Reading a minibinder interface, edit by edit

A tryptophan on a beta strand offers a binder both a broad ring to lie against and an NH group for hydrogen bonding. It marks this site on the target, a DUF5615 domain-containing protein from a Chloroflexota bacterium. All structures and effects on binding described here are computed, not measured.

The target sequence, possibly a single domain of the protein: MANPEPPLYLDECVALEVGERLRRAGFDVVTAHECGALGASDEAQLELATRMGRVLVTHNARHFAPLGREWFLSGRRHAGIIIVPLCPPSEVCARVLKLLASQQLSLEDQVLWASE

The starting minibinder, 73 residues long: MTDEEREILFRFIKLFIRNPAKLRALREIIANSKTPDEAEERLSKKLGTFKLSEDKLEEVKESLKEVVKELLQ

In silico complex, binder last:
Amino acid sequence: MANPEPPLYLDECVALEVGERLRRAGFDVVTAHECGALGASDEAQLELATRMGRVLVTHNARHFAPLGREWFLSGRRHAGIIIVPLCPPSEVCARVLKLLASQQLSLEDQVLWASE
Amino acid sequence: MTDEEREILFRFIKLFIRNPAKLRALREIIANSKTPDEAEERLSKKLGTFKLSEDKLEEVKESLKEVVKELLQ
């Protein structure tokens, strides 16, 4: 398993069961629901995750990939974004774990797809 | 293109691509392109050969166009 194990933030669209499974796998996970961020804009959620030092996990490439670009252009930093396909929660968890296990370097400022 | 522009473009590519062999191929394209428009076109074509998921390819290509438009022109 790659070290360090980054703390994670699951955005609103990611099922709660994914969070439960990731916690069982030993990850430090918070959700948008737990942070009181339901209904917050995608940028507000990325800001919150970033303030907490957490890698954001989402299904929504159409919103978060452009945000990653916009933050790059404006010099803003984030702790990482993982985009994972919408699929059953066990598979979402497996894909996220596989991606994280393959990373030896910080995910800071990265926008990664957990489908490669 | 200036060396600074080449570095910015490569740093952008590294946000999405981490595979060393793929990065070497993309760096070579950036190094050998004379204009930002040439780089964008050649990078987009090369990215299409990488067997990326359709949504990743679409988003990376669109973001590349915007970066070239806003930073390098």
């Amino acid at each position: 398993m790659a070290n360090p194990e980054p703390p994670l933030y699951l955005d609103e669209c990611v099922a709660l069961e994914v969070g439960e499974r990731l916690r069982r796998a030993g990850f430090d996970v918070v959700t948008a629901h737990e942070c009181g961020a339901l209904g917050a804009s995608d940028e507000a959620q990325l800001e919150l995750a970033t303030r907490m030092g957490r890698v954001l996990v989402t299904h929504n490439a159409r919103h978060f990939a452009p945000l990653g670009r916009e933050w790059f252009l404006s010099g803003r930093r984030h702790a990482g974004i993982i985009i994972v396909p919408l699929c059953p929660p066990s598979e979402v968890c497996a894909r996220v774990l596989k991606l994280l296990a393959s990373q030896q370097l910080s995910l800071e400022d990265q926008v990664l797809w957990a489908s490669e | 293109m200036t060396d600074e522009e080449r570095e910015i473009l490569f740093r952008f590519i590294k946000l999405f691509i981490r595979n060393p062999a793929k990065l070497r191929a993309l760096r070579e394209i950036i190094a050998n392109s004379k204009t930002p428009d040439e780089a964008e076109e050649r990078l987009s074509k090369k990215l299409g050969t990488f067997k990326l998921s359709e949504d990743k390819l679409e988003e990376v290509k669109e973001s590349l166009k915007e970066v070239v438009k806003e930073l390098l022109q």

The target's Trp113 shares its strand with Val111 and Leu112, next to a loop carrying Gln103, Ser106, Asp109 and Gln110. A helical stretch of the target adds Ala61, Ala65, Pro66, Arg69, Phe72 and Leu73. The binder meets this surface with its first and fourth helices and the loop after the first. Each candidate edits the baseline, meaning the best design so far, and is compared with it.

1. What happens with tyrosine in place of Phe16 and methionine in place of Arg18? Predicted affinity falls sharply. In the baseline, Phe16 on the first helix rests against the target's Val111 and Trp113, while the binder's loop residue Arg18 hydrogen bonds to the target's Gln103 and the backbone of Ser106. The candidate cannot be placed reliably on the target. Methionine lacks arginine's hydrogen bond donors and tyrosine brings a hydroxyl to a nonpolar patch, so either could be responsible.

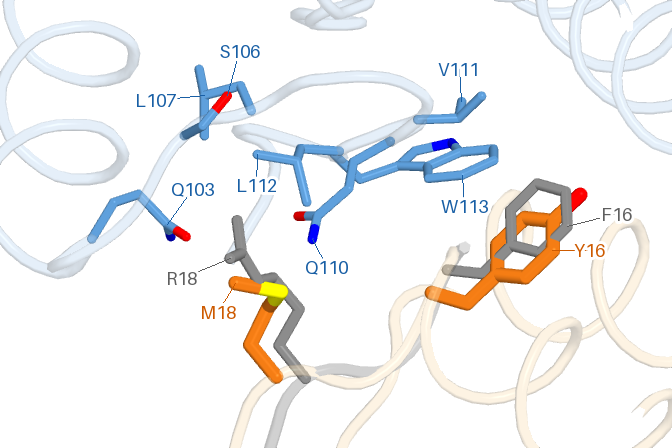
Methionine in place of Arg18 and tyrosine in place of Phe16, with old side chains gray, new ones orange and target residues, including Gln103, Val111 and Trp113, blue. Only one of the repeated predictions is pictured each time, with dashes for its possible hydrogen bonds; the description keeps to bonds found in a majority of the models.

2. How does the design fare with glutamine in place of Lys56 and alanine in place of Glu59? It comes out about level in the prediction, and the baseline stays. Both fourth-helix positions still touch the target's Trp113. Alanine gives up the target's Ala61 and Ala65, while the binder's Arg18 gains a hydrogen bond to the target backbone at Leu105, so small changes may cancel.

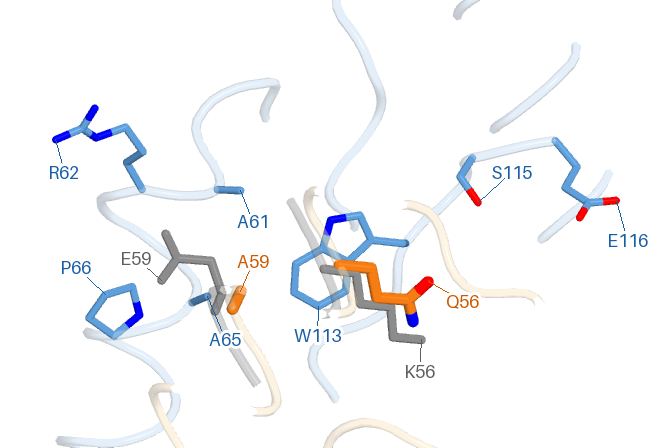
Alanine in place of Glu59 and glutamine in place of Lys56, near the target's Ala61, Ala65 and Trp113.

3. What comes of histidine in place of Lys22 and asparagine in place of Ser63? The result is a large predicted gain, and both edits enter the baseline. Position 22, on the second helix, has no lasting target contact before or after. On the fourth helix, Ser63 only leans on the target's Arg69, whereas the longer asparagine also hydrogen bonds to it and reaches the target's Pro66. Elsewhere, the binder's Leu15 leaves the target's Asp109, and the binder's Glu59 trades the target's Ala65 for Arg62. An amide oxygen suits arginine, making asparagine the likelier cause, though neither edit is tested alone.

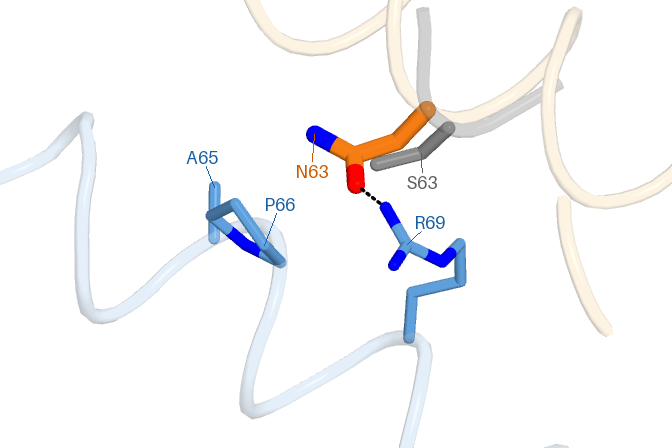
Asparagine in place of Ser63, with the target's Ala65, Pro66 and Arg69.

4. What about asparagine in place of both Arg18 and Leu52? This candidate comes out far behind in the prediction, with no dependable bound arrangement. Besides forming hydrogen bonds, Arg18 lies along the target's Gln110 and Leu112, and asparagine is probably too short to do both jobs. Leu52, in a binder loop, only grazes the target's Glu116, but its edit may contribute too.

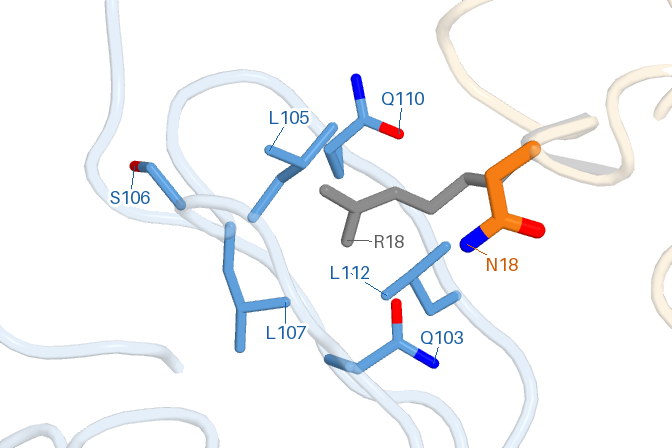
Asparagine in place of Arg18, overlaid on the baseline pose beside the target's Gln103, Ser106, Gln110 and Leu112.

5. And if asparagine in place of Leu52 comes with tyrosine in place of Glu66? The predicted effect is strongly negative, and the binder's position becomes uncertain. Glu66, on the fourth helix, sits against the target's Arg69, so tyrosine may remove a helpful pairing of charges. The Leu52 edit is shared with the previous candidate, however, and could be disturbing the binder's own fold.

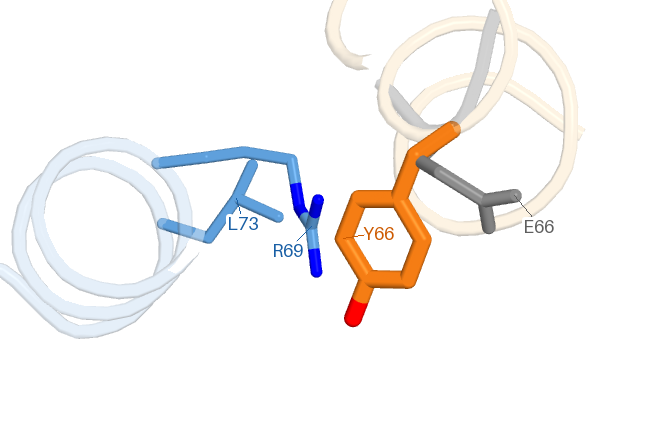
Tyrosine in place of Glu66, overlaid on the baseline pose near the target's Arg69 and Leu73.

6. What follows from leucine in place of Phe12 and lysine in place of Arg18? A large predicted loss follows, without a trustworthy model of the complex. Phe12, on the first helix, lies against the target's Arg69 and Phe72, both good partners for an aromatic ring. Leucine stays nonpolar but lacks the ring, and lysine stays positive but lacks arginine's forked tip. Shape seems to matter at one position or both.

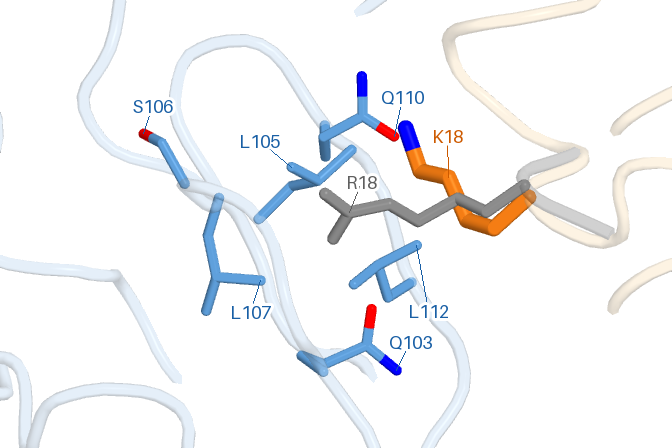
Lysine in place of Arg18, set on the baseline pose with the target's Gln103, Ser106 and Gln110.

7. How do phenylalanine in place of Leu15 and glutamine in place of Glu66 perform? The pair is computed to be highly unfavorable, and no clear binding mode emerges. Leu15, on the first helix, touches the target's Phe72 and makes a backbone-to-backbone hydrogen bond with the target's Val111. A bulkier ring might push those backbones apart, while glutamine removes a negative charge beside the target's Arg69.

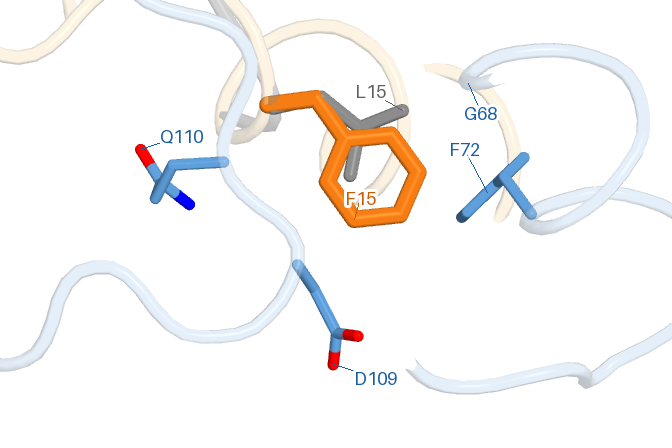
Phenylalanine in place of Leu15, set on the baseline pose among the target's Gly68, Phe72, Asp109 and Gln110.

8. Where do tyrosine in place of Arg18 and leucine in place of Asp55 lead? Predicted affinity falls steeply, leaving the new contacts unresolved. Asp55, on the fourth helix, hydrogen bonds to the target's Trp113, which a leucine side chain cannot do. Tyrosine is also unlikely to reproduce arginine's bonds to the target loop, so two separate anchors may be lost together.

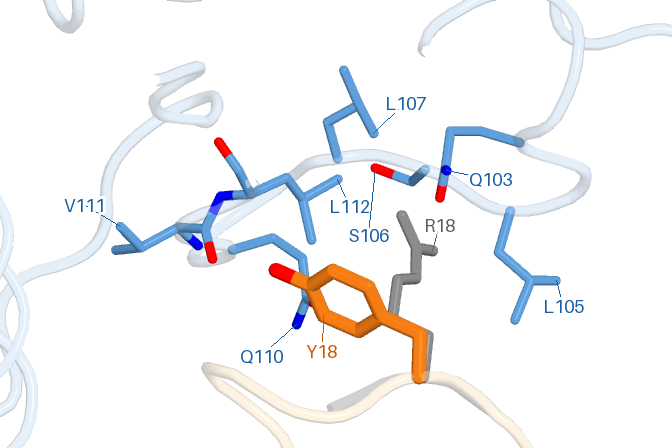
Tyrosine in place of Arg18, overlaid on the baseline pose by the target's Gln103, Ser106 and Leu112.

9. Does valine in place of Ile8 make a difference? The prediction is essentially unchanged, and isoleucine stays. Both side chains reach the target's Phe72 from the first helix, suggesting that isoleucine's extra carbon adds little.

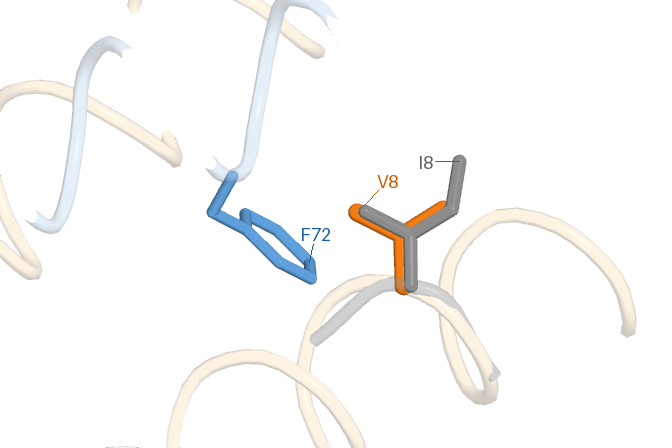
Valine in place of Ile8, beside the target's Phe72.

10. What does alanine in place of Glu59 do alone? Predicted affinity rises, and the edit joins the baseline. Glutamate touches the target's Ala61, Arg62 and Trp113, while alanine keeps only the tryptophan, so the contacts do not explain the gain. Alanine may stabilize the fourth helix or spare the cost of partly burying a charge. Its level result in candidate 2 comes with a second edit and a different baseline.

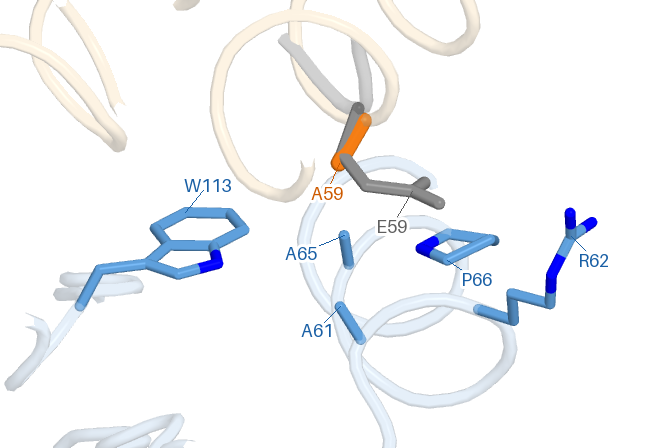
Alanine in place of Glu59, with the target's Ala61, Arg62 and Trp113.

11. What is the effect of glutamine in place of Leu15 and leucine in place of Lys56? The candidate lands far behind in the prediction and has no convincing fit. In this baseline Leu15 touches the target's Phe72 and Asp109 and keeps its backbone bond, and a polar amide may sit poorly against that ring. The other edit alters a contact with the target's Trp113 and may share the blame.

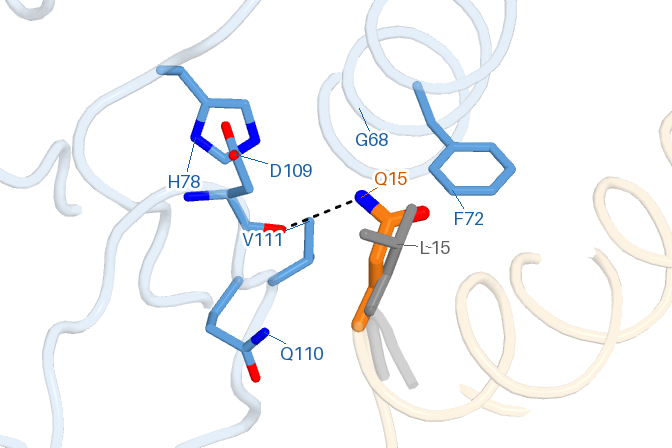
Glutamine in place of Leu15, among the target's Phe72, Asp109 and Val111.

12. How about threonine in place of Ile8 and glutamate in place of Asp55? The predicted effect is roughly neutral, so neither is kept. Threonine still meets the target's Phe72. Glutamate preserves the hydrogen bond to the target's Trp113 and also reaches its Ala61, suggesting that a carboxylate of either length can serve here.

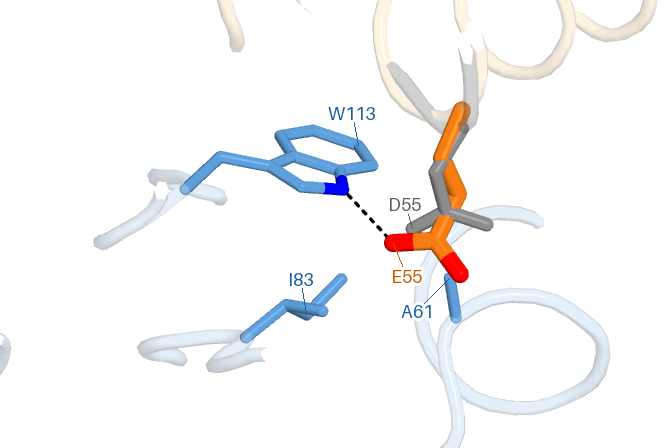
Glutamate in place of Asp55, near the target's Ala61, Ile83 and Trp113.

13. What happens with tryptophan in place of both Phe12 and Phe16? There is a heavy predicted loss, and the complex cannot be modelled with confidence. Between them, these phenylalanines cover the target's Arg69, Phe72, Val111 and Trp113, spanning its helix and strand. Larger rings may overfill that space, though the pair does not reveal which position objects.

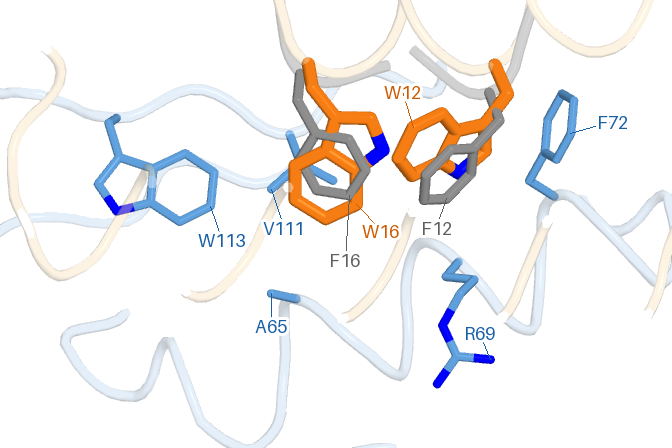
Tryptophan in place of Phe12 and Phe16, with the target's Arg69, Phe72, Val111 and Trp113.

14. What does threonine in place of Ile8 do by itself? Predicted affinity holds about steady, and the baseline stands. Contact with the target's Phe72 persists, as it does with valine. Isoleucine, valine and threonine all branch close to the backbone, and that shape appears sufficient even with a hydroxyl attached.

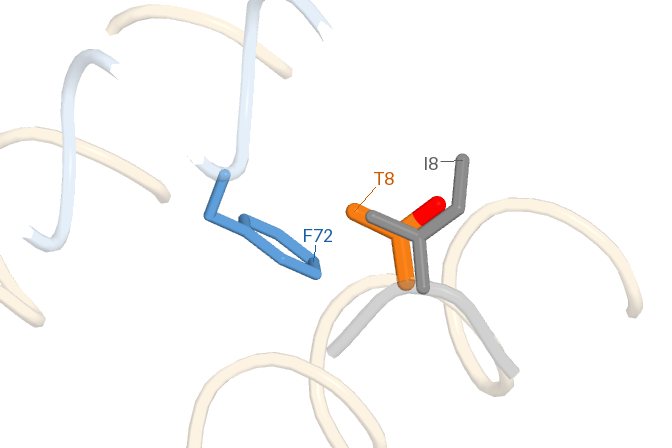
Threonine in place of Ile8, next to the target's Phe72.

15. How does the binder fare with methionine in place of Arg11 and glutamine in place of Lys56? The combination is computed to be very unfavorable. Position 11, on the first helix, still touches the target's Phe72, and position 56 still touches its Trp113, so the contacts offer no explanation. Because the same glutamine is tolerated in candidate 2, suspicion leans toward losing arginine, whose charge may interact well with an aromatic ring.

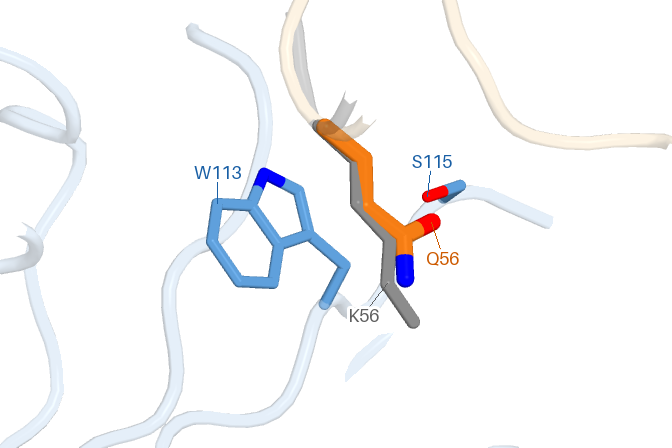
Glutamine in place of Lys56, by the target's Trp113 and Ser115.

16. Does aspartate in place of Glu54 change anything? The prediction shows no clear gain or loss, and glutamate stays. Neither side chain holds a contact with the target from this fourth-helix position, and the charge is the same, which plausibly accounts for the tie.

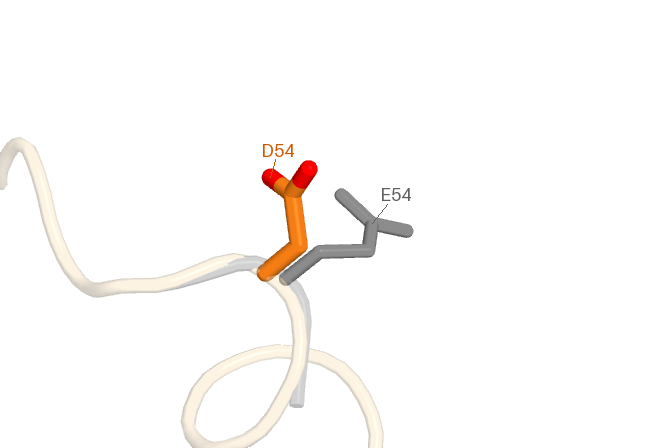
Aspartate in place of Glu54, with no target residue near enough to draw.

17. What comes of glutamine in place of Lys56 and tyrosine in place of Glu70? The candidate comes out ahead in the prediction and becomes the baseline. Glutamine rests on the target's Trp113, as lysine does. Farther along the fourth helix, Glu70 only brushes the target's Leu73, whereas tyrosine settles against it. A ring covering a nonpolar side chain is the more evident explanation, although tyrosine is not tested alone.

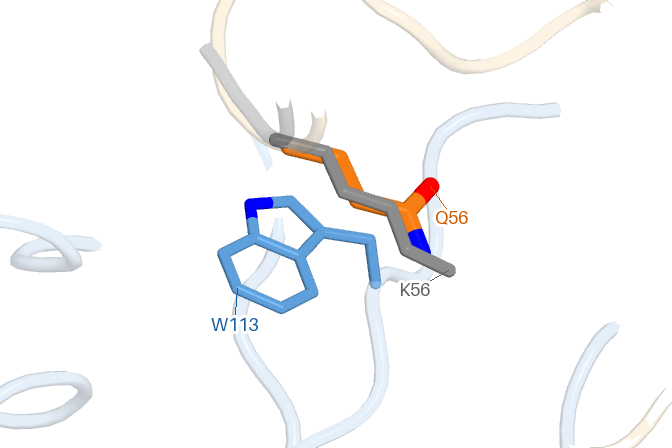
Glutamine in place of Lys56, alongside the target's Trp113.

18. What about methionine in place of Phe12 and asparagine in place of Leu15? Predicted affinity drops a long way, no reliable placement remains, and the baseline is retained. Methionine removes the flat ring facing the target's Arg69 and Phe72, while asparagine puts a polar group where leucine meets that same Phe72. Either could loosen the nonpolar center of the interface.

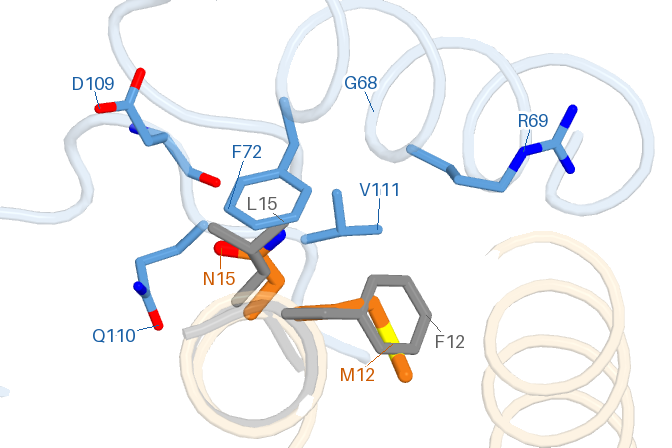
Asparagine in place of Leu15 and methionine in place of Phe12, overlaid on the baseline pose with the target's Arg69, Phe72, Asp109 and Val111.

The best design overall is candidate 17, which comes out far ahead of the start in the prediction and has a confidently modelled interface. It carries histidine in place of Lys22, glutamine in place of Lys56, alanine in place of Glu59, asparagine in place of Ser63 and tyrosine in place of Glu70.

Its sequence: MTDEEREILFRFIKLFIRNPAHLRALREIIANSKTPDEAEERLSKKLGTFKLSEDQLEAVKENLKEVVKYLLQ

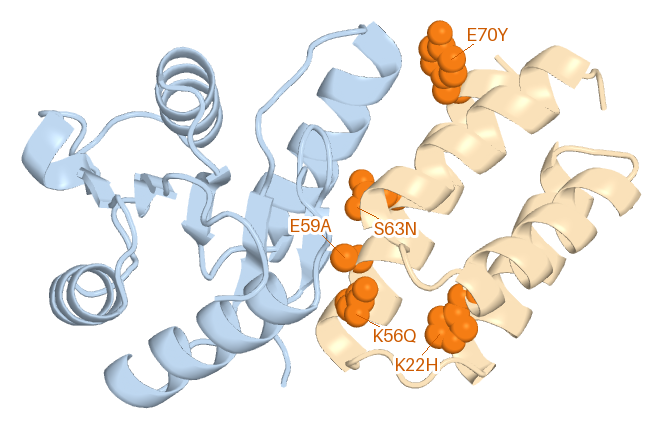
The whole final complex, with the target pale blue, the binder pale orange and side chains that differ from the start as orange spheres.

Around the binder's first helix, the predictions favor keeping the original residues: Phe12 and Phe16 as rings spanning the target's helix and strand, Leu15 as a medium nonpolar side chain with its backbone bonded to the target's Val111, and Arg18 as a long hydrogen bond donor to the target's Gln103, Ser106 and Gln110. The binder's Arg11 also seems worth keeping against the target's Phe72. Every candidate that alters one of these shows a large predicted loss, though always with two edits at once. Position 8 is more forgiving, accepting valine or threonine.

Along the fourth helix, the predictions favor a carboxylate at 55 and a small alanine at 59, both facing the target's Trp113, with glutamine or lysine at 56. They also favor designs with asparagine at 63 and glutamate at 66 beside the target's Arg69, and tyrosine at 70 over its Leu73, though these preferences rest on paired edits. With the same caution, they argue against enlarging the central nonpolar residues or making them polar, replacing the binder's Arg18, putting asparagine at 52, or removing the negative charge at 55 or 66.